# Shaping a minibinder against THEM4

The starting design is a helical minibinder of 93 residues that sits against a loop-rich surface of the acyl-coenzyme A thioesterase THEM4 from Thermomonosporaceae.

Target sequence: MTAPTESRSAKRTSAASEITTPPPGATVPAVDPAAGQEYELSDEVLGNECFGCGPHVEHGLQMKRIGRDGTTAYGEIVVKREHQGAPGLAHGGILATAMDEILGTSAWLTGGRYVTGRLETDYLAPVPVGSTLYLKAWCNGVEGRKAYIEGEGRIGGPDGPVAVRAAAIFVRVPMEHFTKQR

Starting binder: MSSRREILRSQLRFFEREVAEGAPPPKSPAEAAEFLSRWLEELASGDGEEELSSGPITDDEARRYEAALRRLFPALPAFLEGSLDYLAALLAQ

Backbone model:
Amino acid sequence: MTAPTESRSAKRTSAASEITTPPPGATVPAVDPAAGQEYELSDEVLGNECFGCGPHVEHGLQMKRIGRDGTTAYGEIVVKREHQGAPGLAHGGILATAMDEILGTSAWLTGGRYVTGRLETDYLAPVPVGSTLYLKAWCNGVEGRKAYIEGEGRIGGPDGPVAVRAAAIFVRVPMEHFTKQR
Amino acid sequence: MSSRREILRSQLRFFEREVAEGAPPPKSPAEAAEFLSRWLEELASGDGEEELSSGPITDDEARRYEAALRRLFPALPAFLEGSLDYLAALLAQ
């Protein structure tokens, strides 16, 4: 047999563990029409204070949306000096925040409001300060209140080297979760 | 756990070796990531046998670090600036 197997591909091409792999009954929904429509409009008015996507949060990631395909979301950040850990390199937690933001966007596109339940992150290459990190996230399935999302960040462009991969469980919450908490 | 001073000294040692060996300067963030991956692999796999000082960064070390950065990363000014900010923070301690 010449086809690759999991044992032949020892290095991971996915960050998903058994926990973050959707159960057999999970399905990938079509994009929620309201979310898809809202995505095509700017979110700058509504997301202004988010550390991940707020365009005016001075030391935040200021993630930009750069497109979608169904529930697959694309974004980018530029790593700033304030984001470094080791000399000249993005802190791993900063990269995890970028992944949380883009994966959460994919979850949102499936419909409803979500909070992060679990985030698993693999760090594959260092990300120098000044790099543009191109982000992609896709839904592997929704089952009940859980959305199973994966993603990756690439240096310099959509075909650049993968620096970070993530897999996550986002948990849908009722709309009154956010309005009652005021 | 490695201190910020030990991490900088590890990087200085790696950079000076690469300069001495005539390494071509990385021309892009992707090339710099590949270059710095070699340093990180050495740091991670360094068998734990090499001891790096955790004492204050000396003026000589600071000058050597800046010189190595400017030799290796003239095409990556944001990386160079961030690395120099890191050095400056250590010198202020």
């Amino acid at each position: 047999m010449t086809a690759p197997t999991e044992s032949r591909s020892a290095k991971r091409t996915s960050a998903a563990s058994e926990i973050t792999t959707p159960p057999p009954g999970a399905t990938v929904p079509a994009v929620d029409p309201a979310a898809g429509q809202e995505y095509e409009l700017s979110d700058e008015v509504l997301g202004n204070e988010c550390f991940g996507c707020g365009p005016h949060v001075e030391h935040g990631l200021q993630m930009k949306r750069i497109g979608r395909d169904g529930t697959t979301a694309y974004g980018e950040i530029v790593v700033k000096r304030e984001h470094q850990g080791a000399p000249g390199l993005a802190h791993g937690g900063i990269l995890a925040t970028a992944m949380d933001e883009i994966l959460g966007t994919s979850a949102w596109l499936t419909g409803g409001r979500y909070v992060t339940g679990r985030l698993e992150t693999d760090y594959l290459a260092p990300v120098p300060v000044g790099s543009t990190l191109y982000l992609k996230a896709w839904c592997n399935g929704v089952e009940g209140r859980k959305a199973y999302i994966e993603g990756e960040g690439r240096i310099g462009g959509p075909d650049g080297p993968v620096a970070v991969r993530a897999a996550a469980i986002f948990v849908r919450v009722p709309m009154e979760h956010f309005t009652k908490q005021r | 756990m490695s201190s910020r001073r030990e991490i900088l000294r590890s990087q200085l040692r790696f950079f000076e070796r690469e300069v001495a060996e005539g390494a071509p300067p990385p021309k892009s963030p992707a090339e710099a990531a590949e270059f710095l991956s070699r340093w990180l692999e050495e740091l991670a796999s360094g068998d734990g046998e090499e001891e790096l000082s955790s004492g204050p960064i000396t003026d000589d070390e600071a000058r050597r670090y800046e010189a190595a950065l400017r030799r290796l990363f003239p095409a990556l000014p944001a990386f160079l600036e961030g690395s120099l900010d890191y050095l400056a923070a250590l010198l202020a301690q």

All structures and effects on binding here are computed, not measured.

The binder's helix 4 pairs acidic side chains with target Arg81 and lays aromatic rings along the target loop around Pro87. Helix 1 also meets that proline, while helix 2 rests on target Pro126, Ser131 and Pro161. Below, residues belong to the binder unless marked as the target's.

## 1. A32L and W39L

Ala32 grazes target Pro128, and Trp39 brushes target Ala86, Pro87 and Leu89. What happens if both become leucine?

The pair is predicted to destabilize the complex severely, leaving no reliable binding arrangement. Such light contacts do not readily explain the loss.

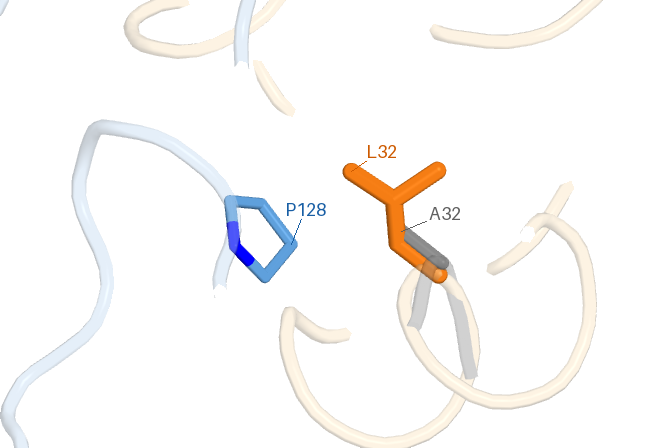
A32L beside target Pro128, with the old side chain gray, the new one orange and the target blue. In every panel, a dashed line is a polar contact in that particular model; a bond that most other predictions lack is treated as absent in the text.

## 2. I7A, P29R and A78I

Ile7, Pro29 and Ala78 rest on target Pro87, Ser131 and Val129, respectively. What follows from shrinking the first and enlarging the others?

Strong destabilization is predicted, and the binder's placement becomes uncertain. Lost nonpolar contact or crowding could be responsible.

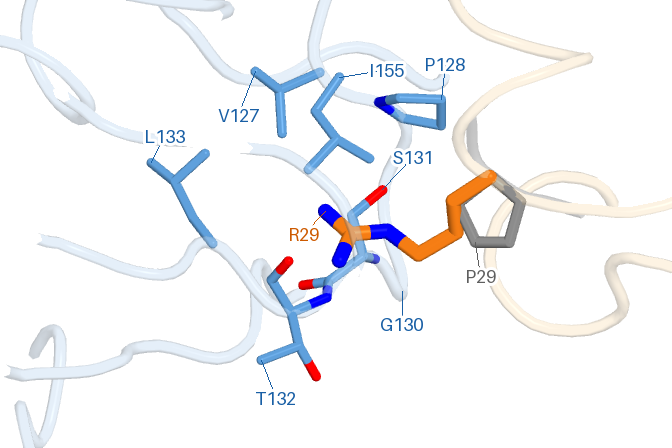
P29R overlaid on the starting pose, near target Pro128, Ser131 and Ile155.

## 3. A30M, A33S, E81D and Y86Q

Ala30 and Ala33 meet target Pro161 and Pro126, Glu81 forms a salt bridge with target Arg81, and Tyr86 covers target Ala86 and Pro87. How does the complex respond when all four change?

It is predicted to be far less stable, with no settled pose. A shorter acid may reach less well, and glutamine offers no ring to the proline.

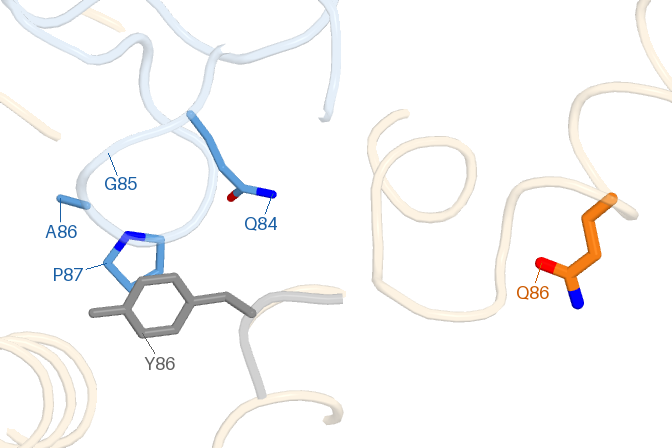
Y86Q overlaid on the starting pose, beside target Gln84 through Pro87.

## 4. S3T, F79A, G82A and Y86E

Ser3 has no lasting target contact. Phe79 lies against target Gly88 and Pro128, with a backbone hydrogen bond to target Val129. The Gly82 backbone bonds to target Gln84, and Tyr86 covers target Ala86 and Pro87. What do these replacements do?

They are predicted to destabilize the complex greatly, and no dependable pose emerges. Removing both aromatic rings plausibly costs too much packing.

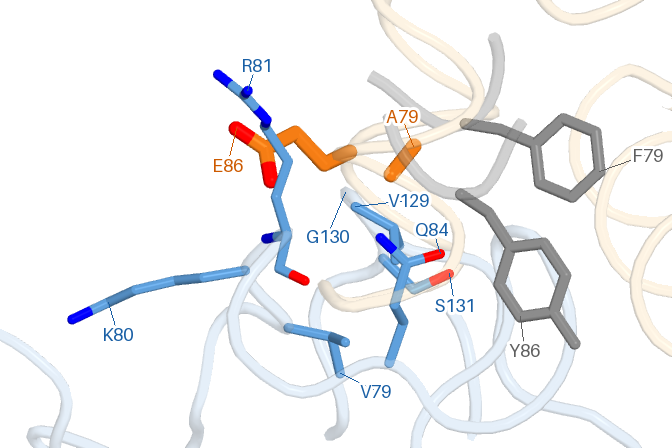
F79A and Y86E overlaid on the starting pose, near target Arg81, Gln84 and Val129.

## 5. F79W and E81Y

Phe79 fits against target Gly88 and Pro128, while Glu81 pairs with target Arg81. What does more aromatic bulk bring?

The prediction is a sharply destabilized complex of uncertain geometry. Tyrosine cannot form the salt bridge, and tryptophan may be too wide.

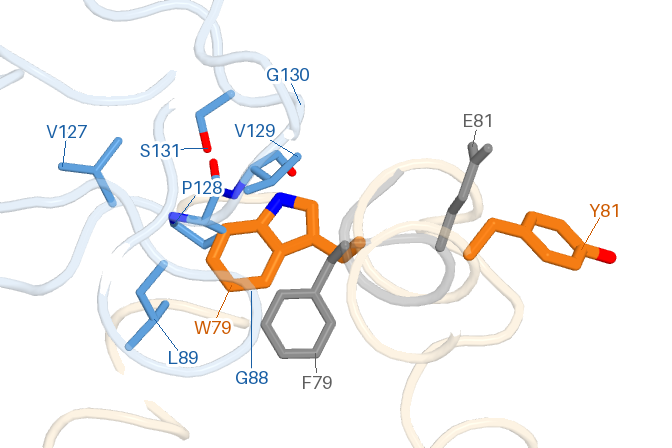
F79W and E81Y overlaid on the starting pose, near target Gly88, Pro128 and Val129.

## 6. A33W and Y86H

Ala33 touches target Pro126, and Tyr86 target Ala86 and Pro87. What if the first gains a ring and the second gets a smaller one?

This design is predicted to destabilize the complex heavily and has no trustworthy pose. Tryptophan may hold helix 2 away, though histidine could also contribute.

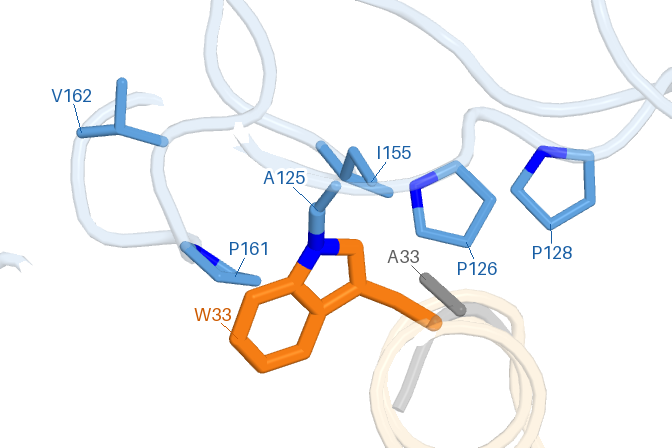
A33W among target Pro126, Pro128, Ile155 and Pro161.

## 7. L40A, S83G and D85E

Leu40 meets target Pro126, Ser83 skims target Gln84, Pro87 and Gly88, and Asp85 pairs with target Arg81. What comes of trimming two side chains and lengthening the acid?

A large loss of stability is predicted, without a clear docking position. The trimming may remove packing, and glycine may loosen helix 4.

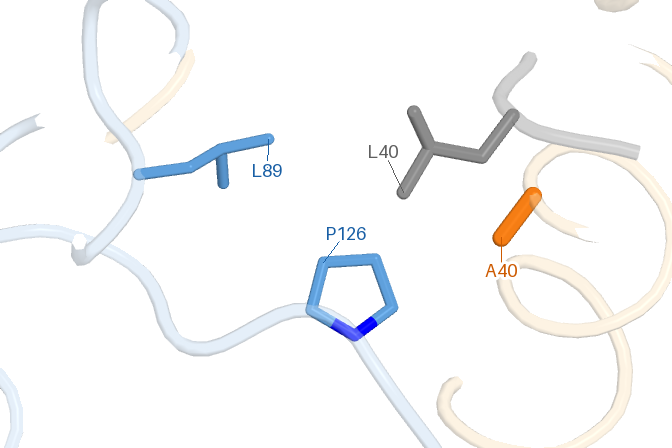
L40A beside target Leu89 and Pro126.

## 8. E81K and S83D

Glu81 pairs with target Arg81, and Ser83 lies lightly against the target's Pro87 loop. How does changing their charges play out?

The mutations are predicted to destabilize the complex severely, leaving its arrangement unresolved. Lysine probably repels the arginine, and aspartate may be costly to bury.

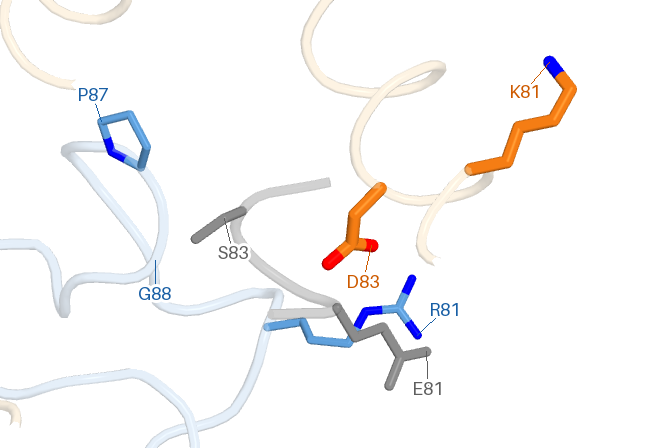
S83D and E81K overlaid on the starting pose, near target Arg81, Pro87 and Gly88.

## 9. A33F and E81F

Ala33 sits on target Pro126, and Glu81 beside target Arg81. How does phenylalanine fare at both positions?

The complex is predicted to be much less stable, and the binder cannot be placed reliably. Crowding and a missing salt bridge are both plausible causes.

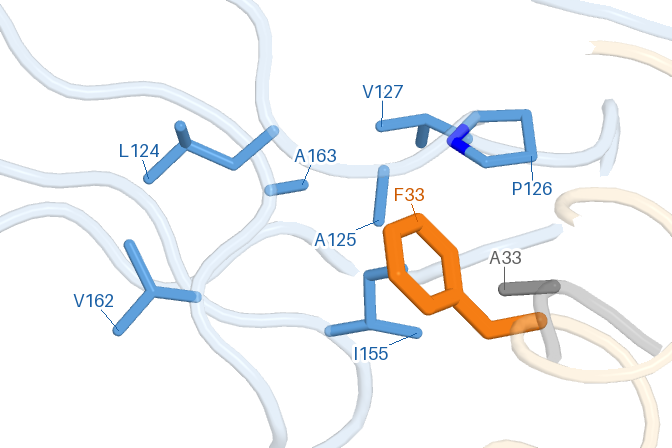
A33F overlaid on the starting pose, near target Pro126, Ile155 and Val162.

## 10. Q11W, P29H and A30W

Gln11, Pro29 and Ala30 touch target Pro87, Ser131 and Pro161, respectively. What happens when all become aromatic?

Together they are predicted to destabilize the complex greatly, with no convincing pose. The rings may need more room than these sites allow.

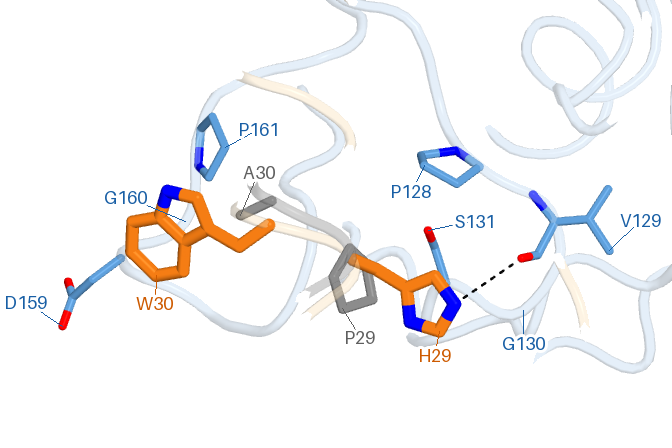
P29H and A30W near target Pro128, Ser131 and Pro161.

## 11. L80I, S83V and Y86W

Leu80 makes no regular target contact, Ser83 skims the target's Pro87 loop, and Tyr86 covers target Ala86 and Pro87. What do isoleucine, valine and tryptophan do here?

They are predicted to stabilize the complex, and this becomes the best design so far. Val83 presses on target Pro87, while Trp86 lies against target Gln84 and Pro87 and hydrogen-bonds to the backbone of target Gly85. Gln11 gains a bond to the target Pro87 backbone and Leu40 reaches target Leu89, although Ala78 and Phe79 lose contacts with target Val129. Fuller nonpolar coverage of the loop probably outweighs that loss.

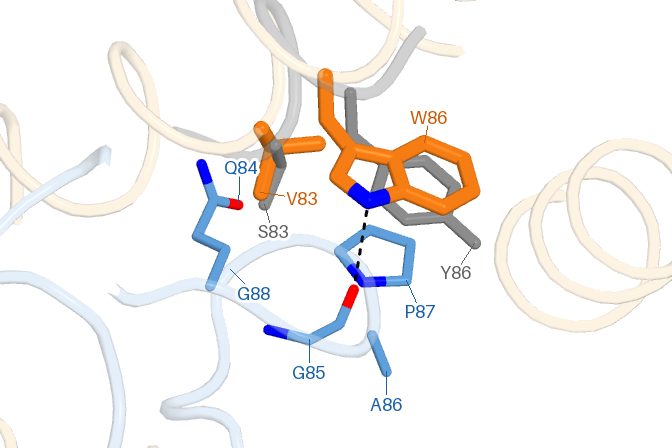
Y86W and S83V beside target Gln84 through Gly88.

## 12. L40M, E41D and L91R

Leu40 now touches target Leu89 and Pro126, whereas Glu41 and Leu91 have no consistent target partner. What does replacing them do?

Predicted stability is essentially unchanged, so the mutations are not kept. Met40 retains only target Pro126. New packing by Ala78 and Trp86 may offset packing lost by Ala33 and Asp85.

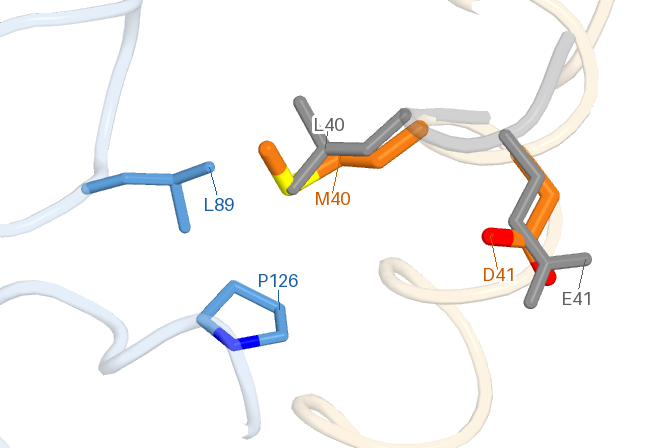
L40M and E41D with target Leu89 and Pro126.

## 13. E21A, L40M, S45R and L91R

Of these positions, only Leu40 steadily touches the target, at its Leu89 and Pro126. How does this combination compare with design 11?

It is predicted to stabilize the complex, and all four mutations carry forward. Met40 rests on target Leu89, and the others still lack lasting contacts. The contacts do not explain the gain, which may involve surface charge or helix stability.

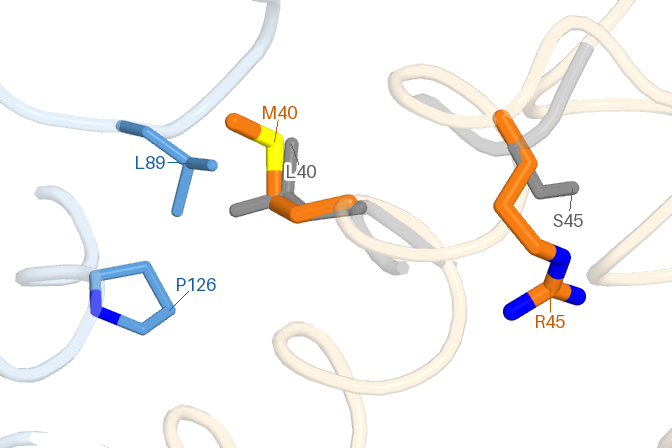
L40M and S45R with target Leu89 and Pro126.

## 14. I7F, A30D and W86Y

Ile7 touches target Pro87, Ala30 meets target Pro161, and Trp86 engages target Gln84, Gly85 and Pro87. What if tyrosine returns alongside a new ring and an acid?

The complex is predicted to be destabilized relative to design 13. Yet Tyr86 keeps the same partners, Phe7 adds target Ala86, and Asp30 adds target Ile155 and Gly156. Placing a charge among nonpolar residues may be the cost.

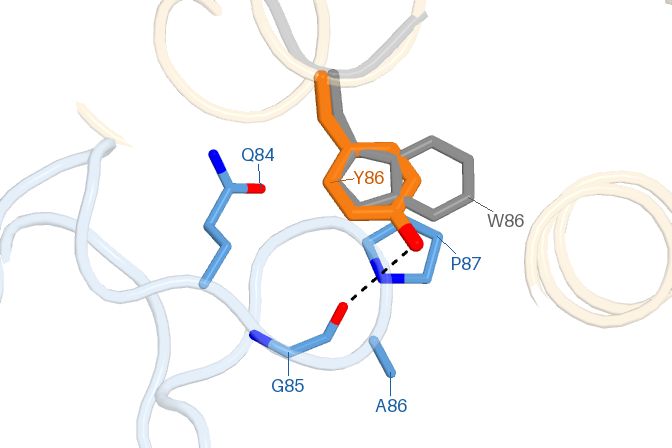
W86Y beside target Gln84 through Pro87.

## 15. Q11M, A32L, A33I and W39Y

Gln11 bonds to the target Pro87 backbone, Ala32 grazes target Pro128, Ala33 rests on it, and Trp39 meets target Ala86. What follows when all four change?

Strong destabilization is predicted. Met11 shifts to target Leu89 without the hydrogen bond, and Tyr39 loses steady contact. Leu32 meets target Pro128, Ile33 moves to target Ala125, Ile155 and Pro161, and Pro29, Ala30 and Ser37 lose their former partners. The extra bulk seems to displace helix 2.

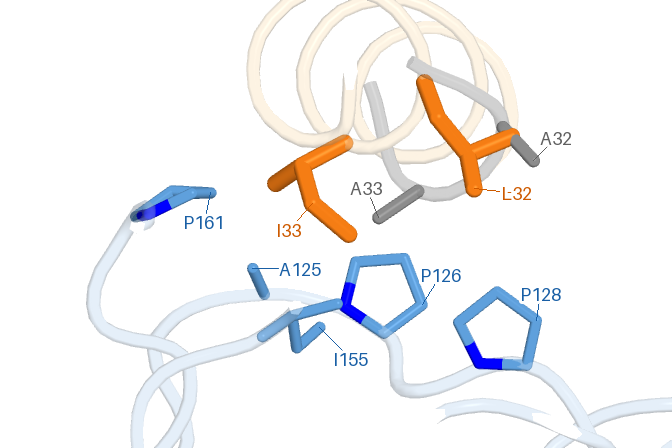
A33I and A32L near target Ala125, Pro128, Ile155 and Pro161.

## 16. F79Y and G82N

Phe79 lies against target Gly88 and Pro128, and the Gly82 backbone bonds to target Gln84. What do added polar groups bring?

They are predicted to destabilize the complex sharply. Tyr79 adds target Leu89, and Asn82 trades target Gln84 for target Arg81 and Val129. Ile7, Gln11 and Ala33 lose interactions, suggesting that the larger residues disturb the binder's seating.

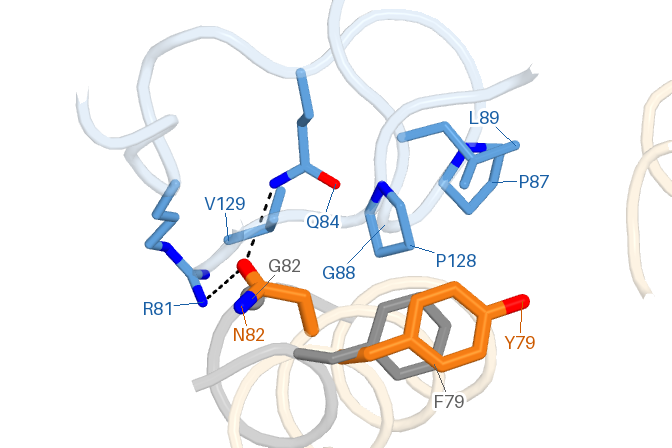
F79Y and G82N near target Arg81, Gln84, Gly88 and Pro128.

## 17. A78E and D85E

Ala78 brushes target Val129 and Gly130, and Asp85 pairs with target Arg81. How does glutamate fare at both?

The pair is predicted to destabilize the complex. Glu78 packs against those same neighbors and Glu85 keeps the salt bridge, but Gln11 loses its hydrogen bond and Ala33 and Ser37 lose packing. The longer side chains may tilt the binder.

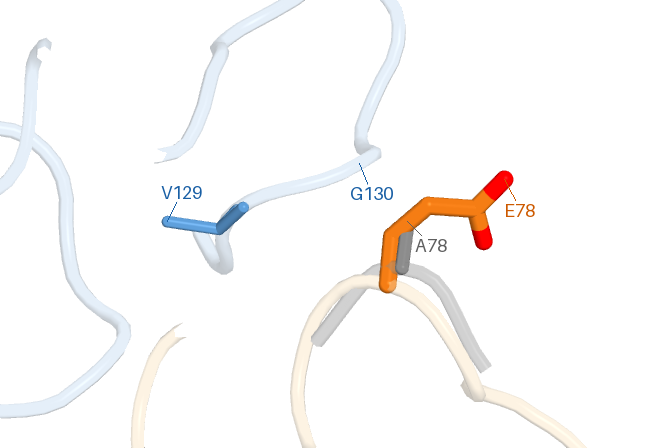
A78E beside target Val129 and Gly130.

## 18. E41D and L90V

Glu41 only grazes target Pro4, and Leu90 has no persistent target contact. What does shortening both do?

It is predicted to stabilize the complex over design 13, and both mutations are kept. Neither new residue steadily touches the target, but Leu8 gains target Pro87, Ala78 settles on target Val129, and Glu81 regains its salt bridge to target Arg81. The effect is presumably indirect.

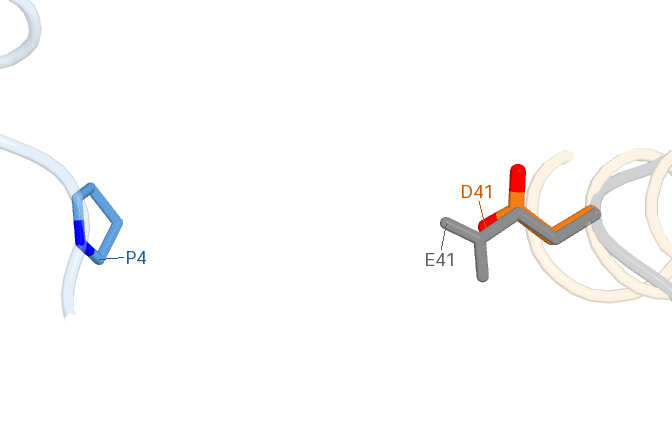
E41D with target Pro4.

## What this target wants

Design 18 is the best overall, with a complex predicted to be far more stable than the starting one. It carries E21A, L40M, E41D, S45R, L80I, S83V, Y86W, L90V and L91R.

Final binder: MSSRREILRSQLRFFEREVAAGAPPPKSPAEAAEFLSRWMDELARGDGEEELSSGPITDDEARRYEAALRRLFPALPAFIEGVLDWLAAVRAQ

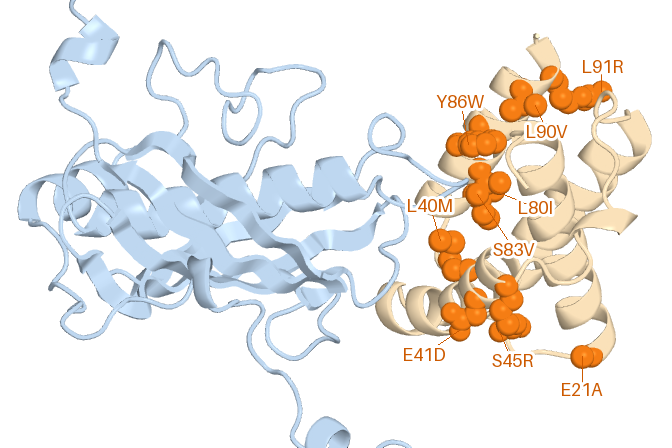
The final complex, with the target pale blue, the binder pale orange and side chains that differ from the start as orange spheres.

The predictions favor surrounding target Pro87 with nonpolar side chains (Ile7, Leu8, Val83 and Trp86), while Gln11 and Trp86 hydrogen-bond to that loop's backbone. They also favor acids at 81 and 85 facing target Arg81, glycine at 82, phenylalanine at 79, and hydrophobic Trp39 and Met40 against target Leu89. Compact residues suit positions 29, 30, 32, 33 and 78.

They disfavor designs that enlarge those compact residues, remove the acid at 81 or give up the large ring at 86. Because every mutation comes with others, each of these preferences is an inference from combinations.